# Designing a minibinder against an IS110 family transposase

The target was an IS110 family transposase from Actinomycetes, possibly a single domain of it.

Target sequence: MSMLAELVEVVIGVGTHKHTHTAAVLDARTGAVQDRATVDADPDGYAQLLSLAERRSGLRAWAIEGTGGYGAGLARHLADAGELVVELDRPRRPARRSP

Starting binder sequence: MDPFERKALRIALRALRMLLNSFLEIYARNGGEFTDAQERTYAARLRAARVLRGQLRRDARRRRRRRAA

In silico complex, binder last:
């Protein structure tokens, strides 16, 4: 079975915030940081990140913080473009008990 | 290091670990074997994760020293 995991050559980690997203482009074979960018959290910024990633050859995977929050717009944009977005959801622990 | 870049790198490290776990699933399905290509890729991913983790650990030490000074 061919899994996408064994074909991924580029990993892009994205930290998301209300008004900006910061991406780091990583060579998955070496661990070298190949590029980084901070963009506005809007469609123009999403397009800029995609353009940055497209400079690299090989299969890439995006890891995005907050795909159900501040990162939702970016995650949707990338999925619509056919990009591989991996889920980083780690809500296994219960939310802090609220009154 | 820029705090926003550090966050992006931590997220990238989590993705590398997920990819490594996917390789362990392949290994289990193959009865405890990798092809030569799979072995090279797994080793490279493990190395990449260690490099990134090392970078993050060194950055944490530098920030600690900066606050102490």
């Amino acid at each position: 079975m061919s899994m996408l995991a064994e074909l991924v050559e580029v990993v892009i980690g994205v930290g998301t915030h209300k008004h900006t997203h910061t991406a780091a482009v990583l060579d998955a074979r070496t661990g070298a940081v190949q590029d980084r960018a901070t963009v506005d959290a809007d469609p123009d910024g999403y397009a800029q990140l995609l353009s940055l990633a497209e400079r690299r050859s090989g299969l890439r995977a995006w890891a995005i913080e907050g795909t159900g929050g501040y990162g939702a717009g970016l995650a949707r944009h990338l999925a619509d473009a056919g990009e591989l977005v991996v889920e980083l959801d780690r809500p296994r622990r219960p939310a802090r008990r609220s009154p | 290091m820029d705090p926003f870049e550090r966050k992006a790198l931590r997220i990238a490290l989590r993705a590398l670990r997920m990819l490594l776990n996917s390789f362990l699933e392949i290994y289990a399905r193959n009865g405890g074997e990798f092809t030569d290509a799979q072995e090279r890729t797994y080793a490279a991913r493990l190395r990449a994760a260690r490099v990134l983790r090392g970078q993050l650990r060194r950055d944490a030490r530098r920030r600690r020293r900066r606050r102490a000074a």

All structures and binding effects here were computed rather than measured, and may be mistaken.

## 1. M18->I, I26->L, R29->K

In the binder's first helix, M18 rested against target E87 and L88, I26 grazed target E6, and R29 had no lasting partner. In a word, the prediction for these swaps was neutral, and the starting design remained the parent sequence. I18 met target V86 and L88, while L26 and K29 stayed peripheral. Each swap preserved its residue's chemical character, which probably explains the tolerance.

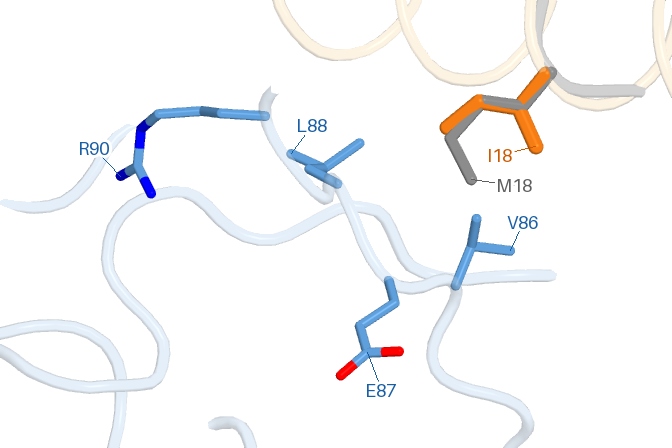
M18->I near target V86, E87 and L88, with the old side chain gray, the new one orange and target residues blue. Only one of the repeated predictions is pictured each time, with dashes for its possible hydrogen bonds; the description keeps to bonds found in a majority of the models.

## 2. L9->K, A44->R, R47->L

Binder L9 lay against target A24 and V33. In the second helix, A44 met target R29, which R47 only brushed. When these swaps were introduced, predicted binding was greatly weakened, and the variant was dropped. No reliable bound arrangement emerged. Lysine on a hydrophobic patch and arginine beside a target arginine are both plausible causes.

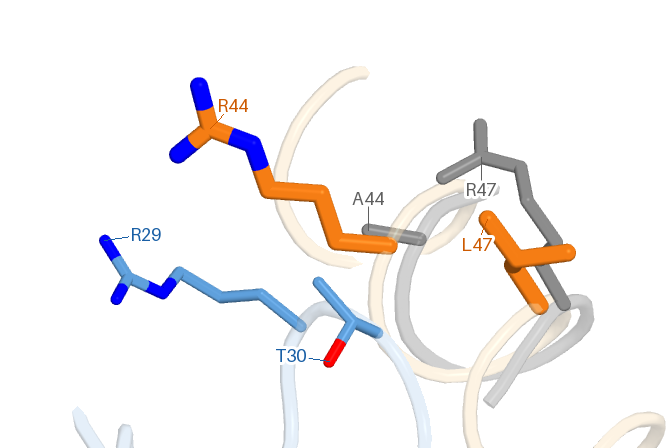
A44->R and R47->L near target R29 and T30, with the variant laid onto the parent sequence's pose.

## 3. K7->Q, A15->L

Binder K7 contacted target G15 and H17 and formed a salt bridge with E65. Binder A15 scarcely reached target V11, A63, V86 and L88. The predicted effect was favorable, and this variant became the parent sequence. Q7 hydrogen-bonded to target H17 and E65, while binder R14 took over the salt bridge. L15 settled against target V11, A61, A63 and V86, probably filling hydrophobic space that alanine had left empty. Neither swap was tested alone.

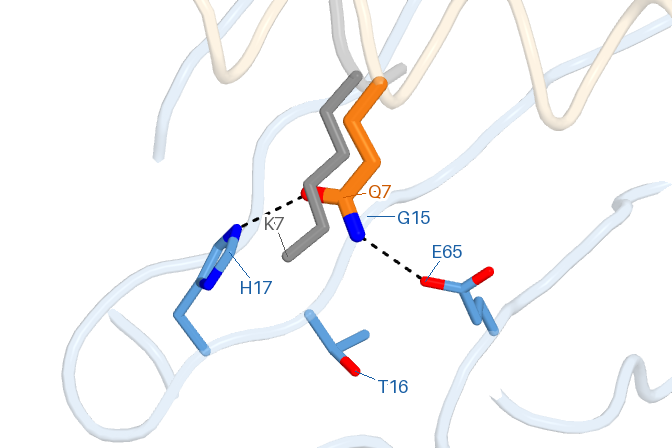
K7->Q near target G15, H17 and E65.

## 4. S22->M, R29->E, T41->Q

Binder S22 lightly touched target M1, S2 and A5, binder R29 grazed target S2, and binder T41 rested on target E6. The computed verdict was much worse, so the parent sequence stayed. M22 reached target A5, but E29 had no regular partner and Q41 hardly met target E6. Methionine may have been too bulky, or the new negative charge may have suited this acidic neighborhood poorly.

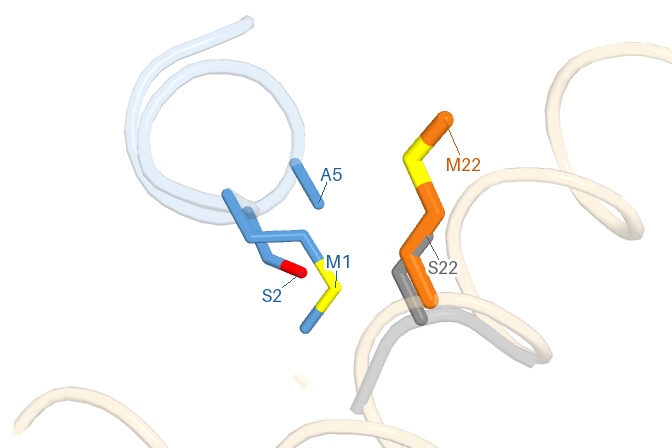
S22->M near target M1, S2 and A5.

## 5. L15->R, R47->N

Binder L15 sat against target V11, A61, A63 and V86, while R47 skimmed target R29 and T30. With these swaps, predicted binding was essentially unchanged, and they were not kept. N47 lost touch with the target. R15 retained leucine's partners and hydrogen-bonded to the backbone of target W62. Arginine's long aliphatic stem probably stood in for leucine while its tip found a polar partner.

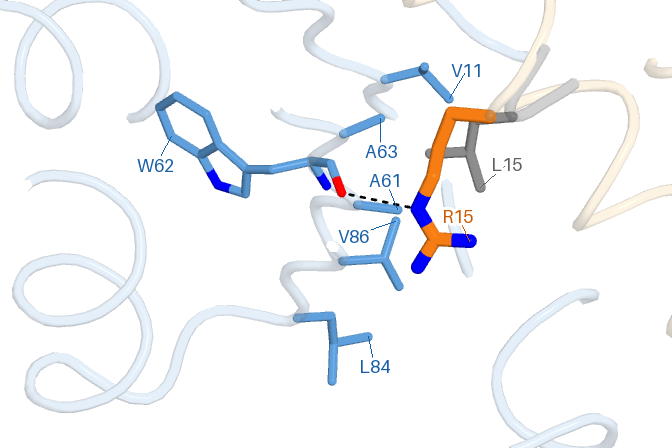
L15->R near target V11, A61, W62, A63 and V86.

## 6. T41->K, A44->G, R45->L

In the binder's second helix, T41 touched target E6, A44 touched target R29, and R45 hydrogen-bonded to the backbone at target A5, V8 and A28. The modelled effect on binding was favorable, and all three swaps were carried forward. K41 contacted target E6 and V8, hydrogen-bonding to the V8 backbone, while G44 and L45 made only light contact. Lysine seems to have inherited part of arginine's role from a helical turn away, though the credit belongs to the set.

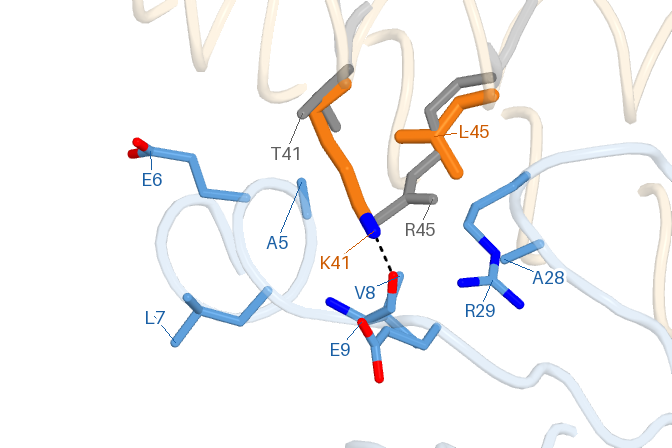
R45->L and T41->K near target A5, E6, V8 and A28.

## 7. R29->Q, K41->W

Binder R29 brushed target S2, while K41 lay along target E6 and V8 and bonded to the V8 backbone. The one-word prediction was worse, and the parent sequence was retained. Q29 found no partner. W41 spread across target E6, L7, E9 and R29, with its hydrogen bond going to the A5 backbone. Broader contact may not have compensated for losing a flexible, positive side chain near two glutamates.

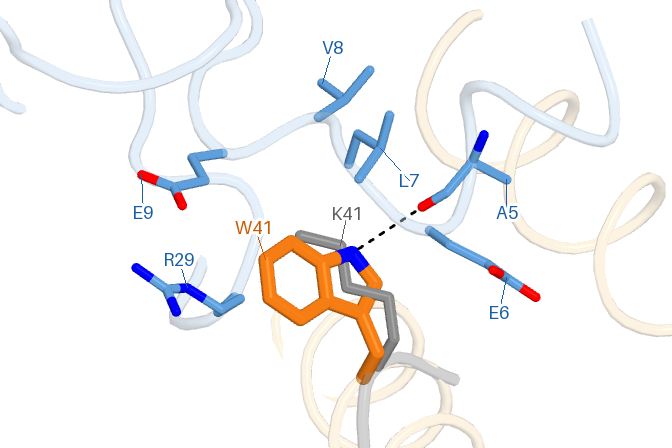
K41->W near target A5, E6, L7, V8, E9 and R29.

## 8. F4->G, E5->T, A12->G

Binder F4 leaned on target H17 and T22, E5 formed a salt bridge with target R36, and A12 touched target L26. These swaps left predicted binding about the same and were not adopted. T5 still met target R36, without the charge pairing, and both glycines made only faint contact. The ring and salt bridge near the helix's start apparently contributed little, unless G12 offset their loss.

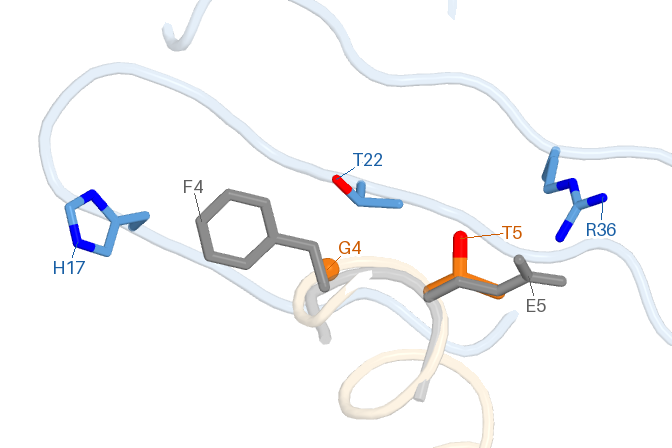
E5->T and F4->G near target H17, T22 and R36.

## 9. L19->Y, I26->N

Binder L19 nestled against target M1, L4 and A5, and I26 against target S2 and E6. The predicted effect was strongly unfavorable, and the variant was discarded. Y19 contacted target A5 and V8 but not M1 or L4, and N26 barely reached target E6. The target's N-terminal helix probably prefers aliphatic partners to a large polar ring or a small amide, although the two swaps were not separated.

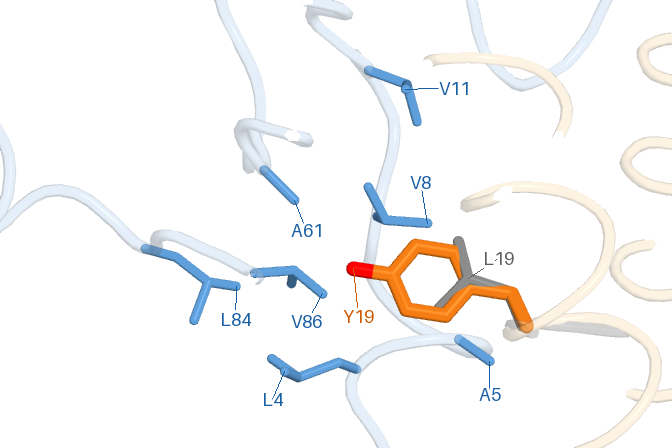
L19->Y near target L4, A5 and V8.

## 10. E5->Y, R29->N, L45->V

Binder E5 paired with target R36, binder R29 grazed target S2, and L45 skimmed target A5, V8 and A28. The prediction came out neutral, leaving the parent sequence in place. Y5 lay against target A24 and R36, N29 had no consistent contact, and V45 just reached target A28. Again the salt bridge looked dispensable, and the other two positions had little contact to lose.

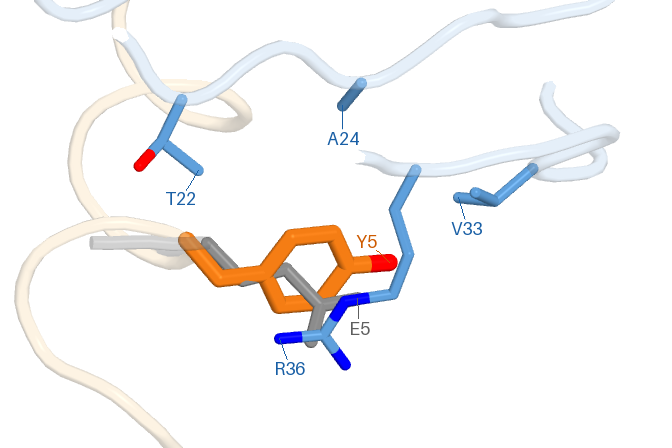
E5->Y near target A24 and R36.

## 11. I11->A, F23->M

Binder I11 covered target G13, A63 and E65, while F23 rested on target A5 and E6. On introducing both swaps, computed binding hardly moved, and neither was kept. A11 retained only target A63, whereas M23 kept phenylalanine's partners. Either both swaps were mild, or a gain at one masked a loss at the other.

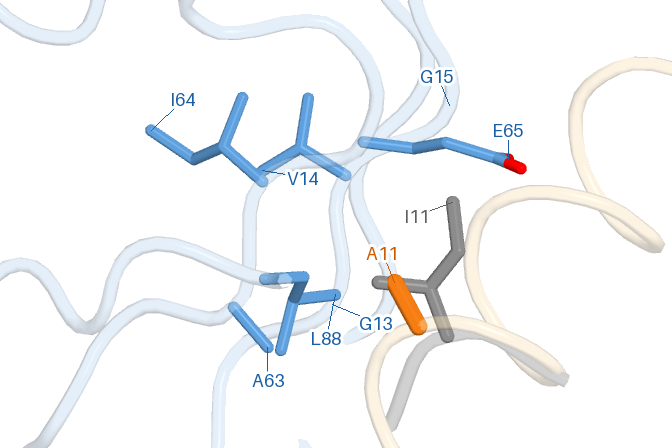
I11->A near target G13, A63 and E65.

## 12. F4->G, Q7->R

Binder F4 touched target H17 and T22, and Q7 touched target G15 and hydrogen-bonded to H17. The expected effect on binding was neutral, so the parent sequence stood. G4 only brushed target T22, and R7 kept the G15 contact without the hydrogen bond. This suggests that neither interaction with target H17 was essential.

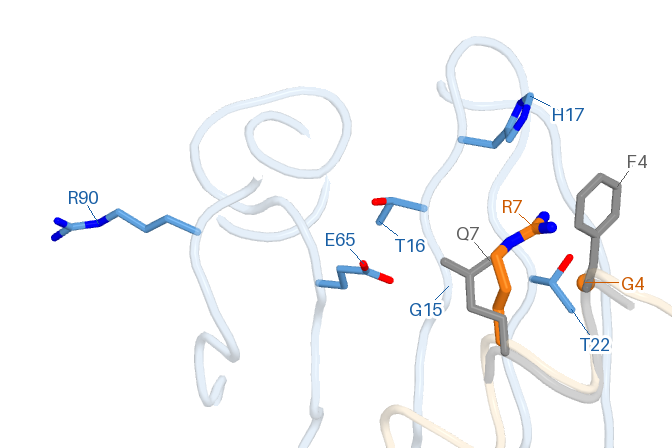
Q7->R and F4->G near target G15, H17 and T22.

## 13. E5->Y, A8->T, F23->H

Binder E5 was paired with target R36, A8 sat against target T22 and A23, and F23 lay on target A5 and E6. The prediction, in short, was worse, and the swaps were set aside. Y5 still touched target R36. T8 hydrogen-bonded to the backbone at target G15 and T22, and H23 to that at target A5. Since Y5 had been tolerated before, crowding at position 8 or polarity at 23 was the likelier cause. New hydrogen bonds need not repay the cost of burying polar groups.

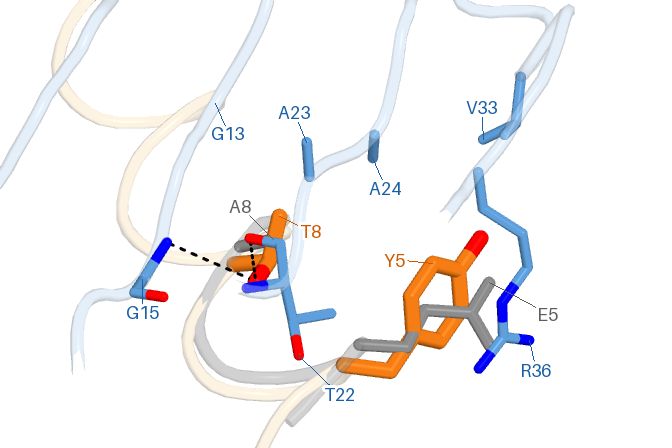
A8->T and E5->Y near target G15, T22, A23 and R36.

## 14. A12->G, F23->M

Binder A12 touched target L26, and F23 touched target A5 and E6. With this pair, predicted binding improved, giving a new parent sequence. G12 made only light contact and M23 kept the same partners, but binder A8, I11 and L16 gained target A24, V14 and A28, respectively. Removing a methyl group and a rigid ring may have let the helix seat more closely. Both swaps had appeared in neutral variants, so their effects may depend on the accompanying changes.

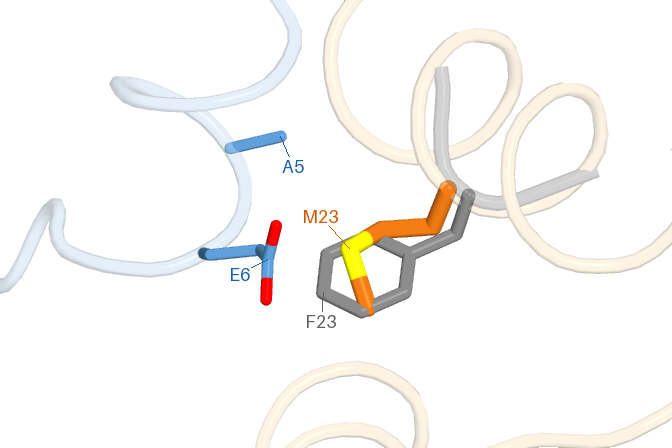
F23->M near target A5 and E6.

## 15. L45->A, L52->V

Binder L45 lightly touched target A5, V8 and A28, and L52 rested against target L26 and G31. The computed effect was unfavorable, and both leucines stayed. A45 just brushed target A28, while V52 kept target G31 but lost L26. Valine was probably too short for that hydrophobic contact, although trimming position 45 may also have mattered.

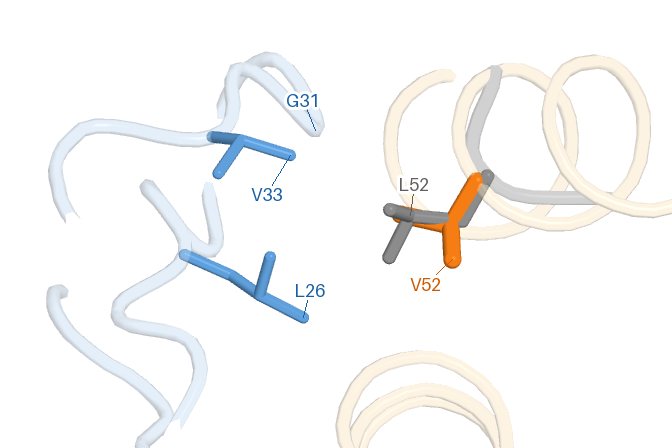
L52->V near target L26, G31 and V33.

## 16. L16->A, K41->Q

Binder L16 contacted target V11 and A28, while K41 ran along target A5 through V8 and bonded to the V8 backbone. The prediction was far worse, and the parent sequence was kept. A16 no longer reached the target, whereas Q41 preserved lysine's contacts. A cavity at position 16 is a natural explanation, but lysine's lost charge could also have counted, and both variants carrying Q41 fared badly.

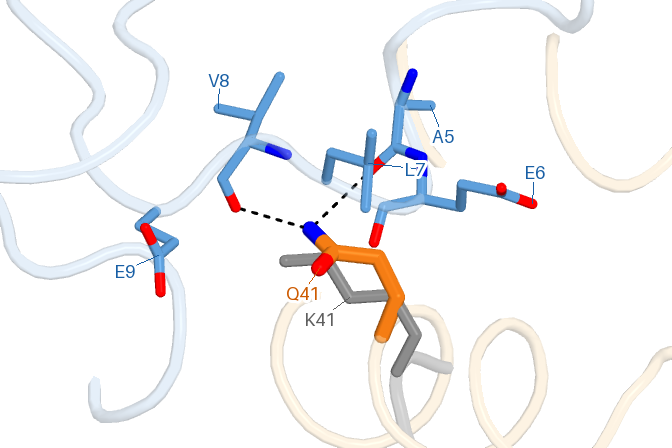
K41->Q near target A5, E6, L7 and V8.

## 17. L15->F, L52->R

Binder L15 lay among target V11, A61, A63 and V86, and L52 against target L26 and G31. These swaps sharply weakened predicted binding and were rejected. F15 kept leucine's partners and added target L88, while R52 lost contact altogether. Losing the hydrophobic anchor at 52 would fit the earlier valine result, though strain from the rigid ring at 15 cannot be excluded.

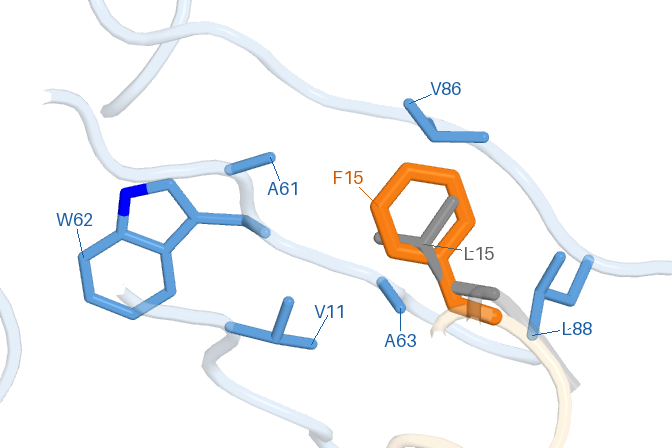
L15->F near target V11, A61, A63, V86 and L88.

## 18. S22->T, R47->D

Binder S22 touched target M1 and hydrogen-bonded to the S2 backbone, and R47 bonded to the backbone of target R29. The predicted effect was neutral, and the parent sequence remained. T22 contacted target M1, S2 and A5 without the hydrogen bond, and D47 only skimmed target R29 and T30. Position 22 apparently accepted another small residue, and even a charge reversal at 47 mattered little.

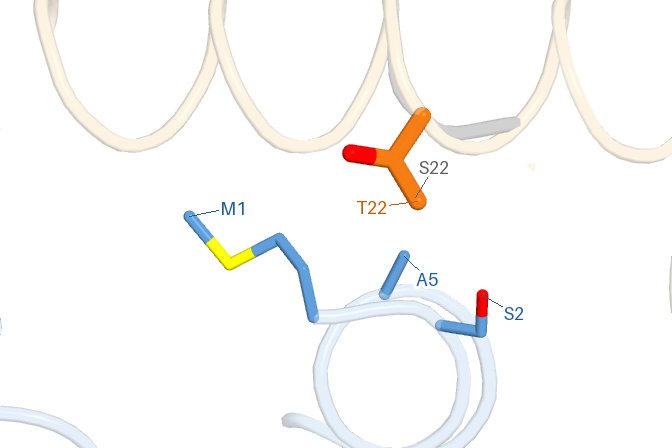
S22->T near target M1, S2 and A5.

## What the predictions favor

The best design was variant 14, which carried K7->Q, A12->G, A15->L, F23->M, T41->K, A44->G and R45->L. It was predicted to bind far better than the start, with a confidently modelled interface.

Final binder sequence: MDPFERQALRIGLRLLRMLLNSMLEIYARNGGEFTDAQERKYAGLLRAARVLRGQLRRDARRRRRRRAA

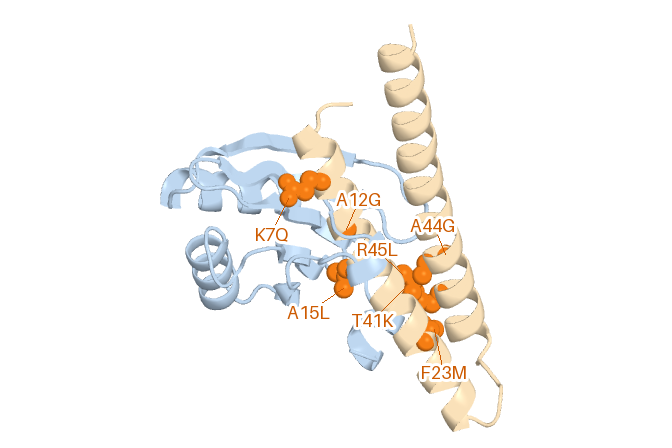
The final complex, with the target pale blue, the binder pale orange and side chains that differ from the start as orange spheres.

Since swaps always came in groups, preferences at single positions are inferences. The predictions favored an aliphatic core: binder L15 against target V11, A61, A63 and V86, L16 against target V11 and A28, L19 against target L4 and A5, and L52 against target L26 and G31. Arginine was also tolerated at 15. Binder M23 and I26 suited the target's N-terminal helix, and small residues suited binder positions 8, 12, 22 and 44.

Among polar contacts, the predictions favored binder K41 reaching the target V8 backbone, and Q7 and R14 around target E65. Binder positions 4, 5 and 47 looked permissive.

They argued against shortening L16 or L52, making positions 9, 23, 26 or 52 polar, adding bulk at 8, 19, 22 or 44, and replacing K41 with glutamine or tryptophan. Added contacts or hydrogen bonds did not by themselves signal stronger predicted binding.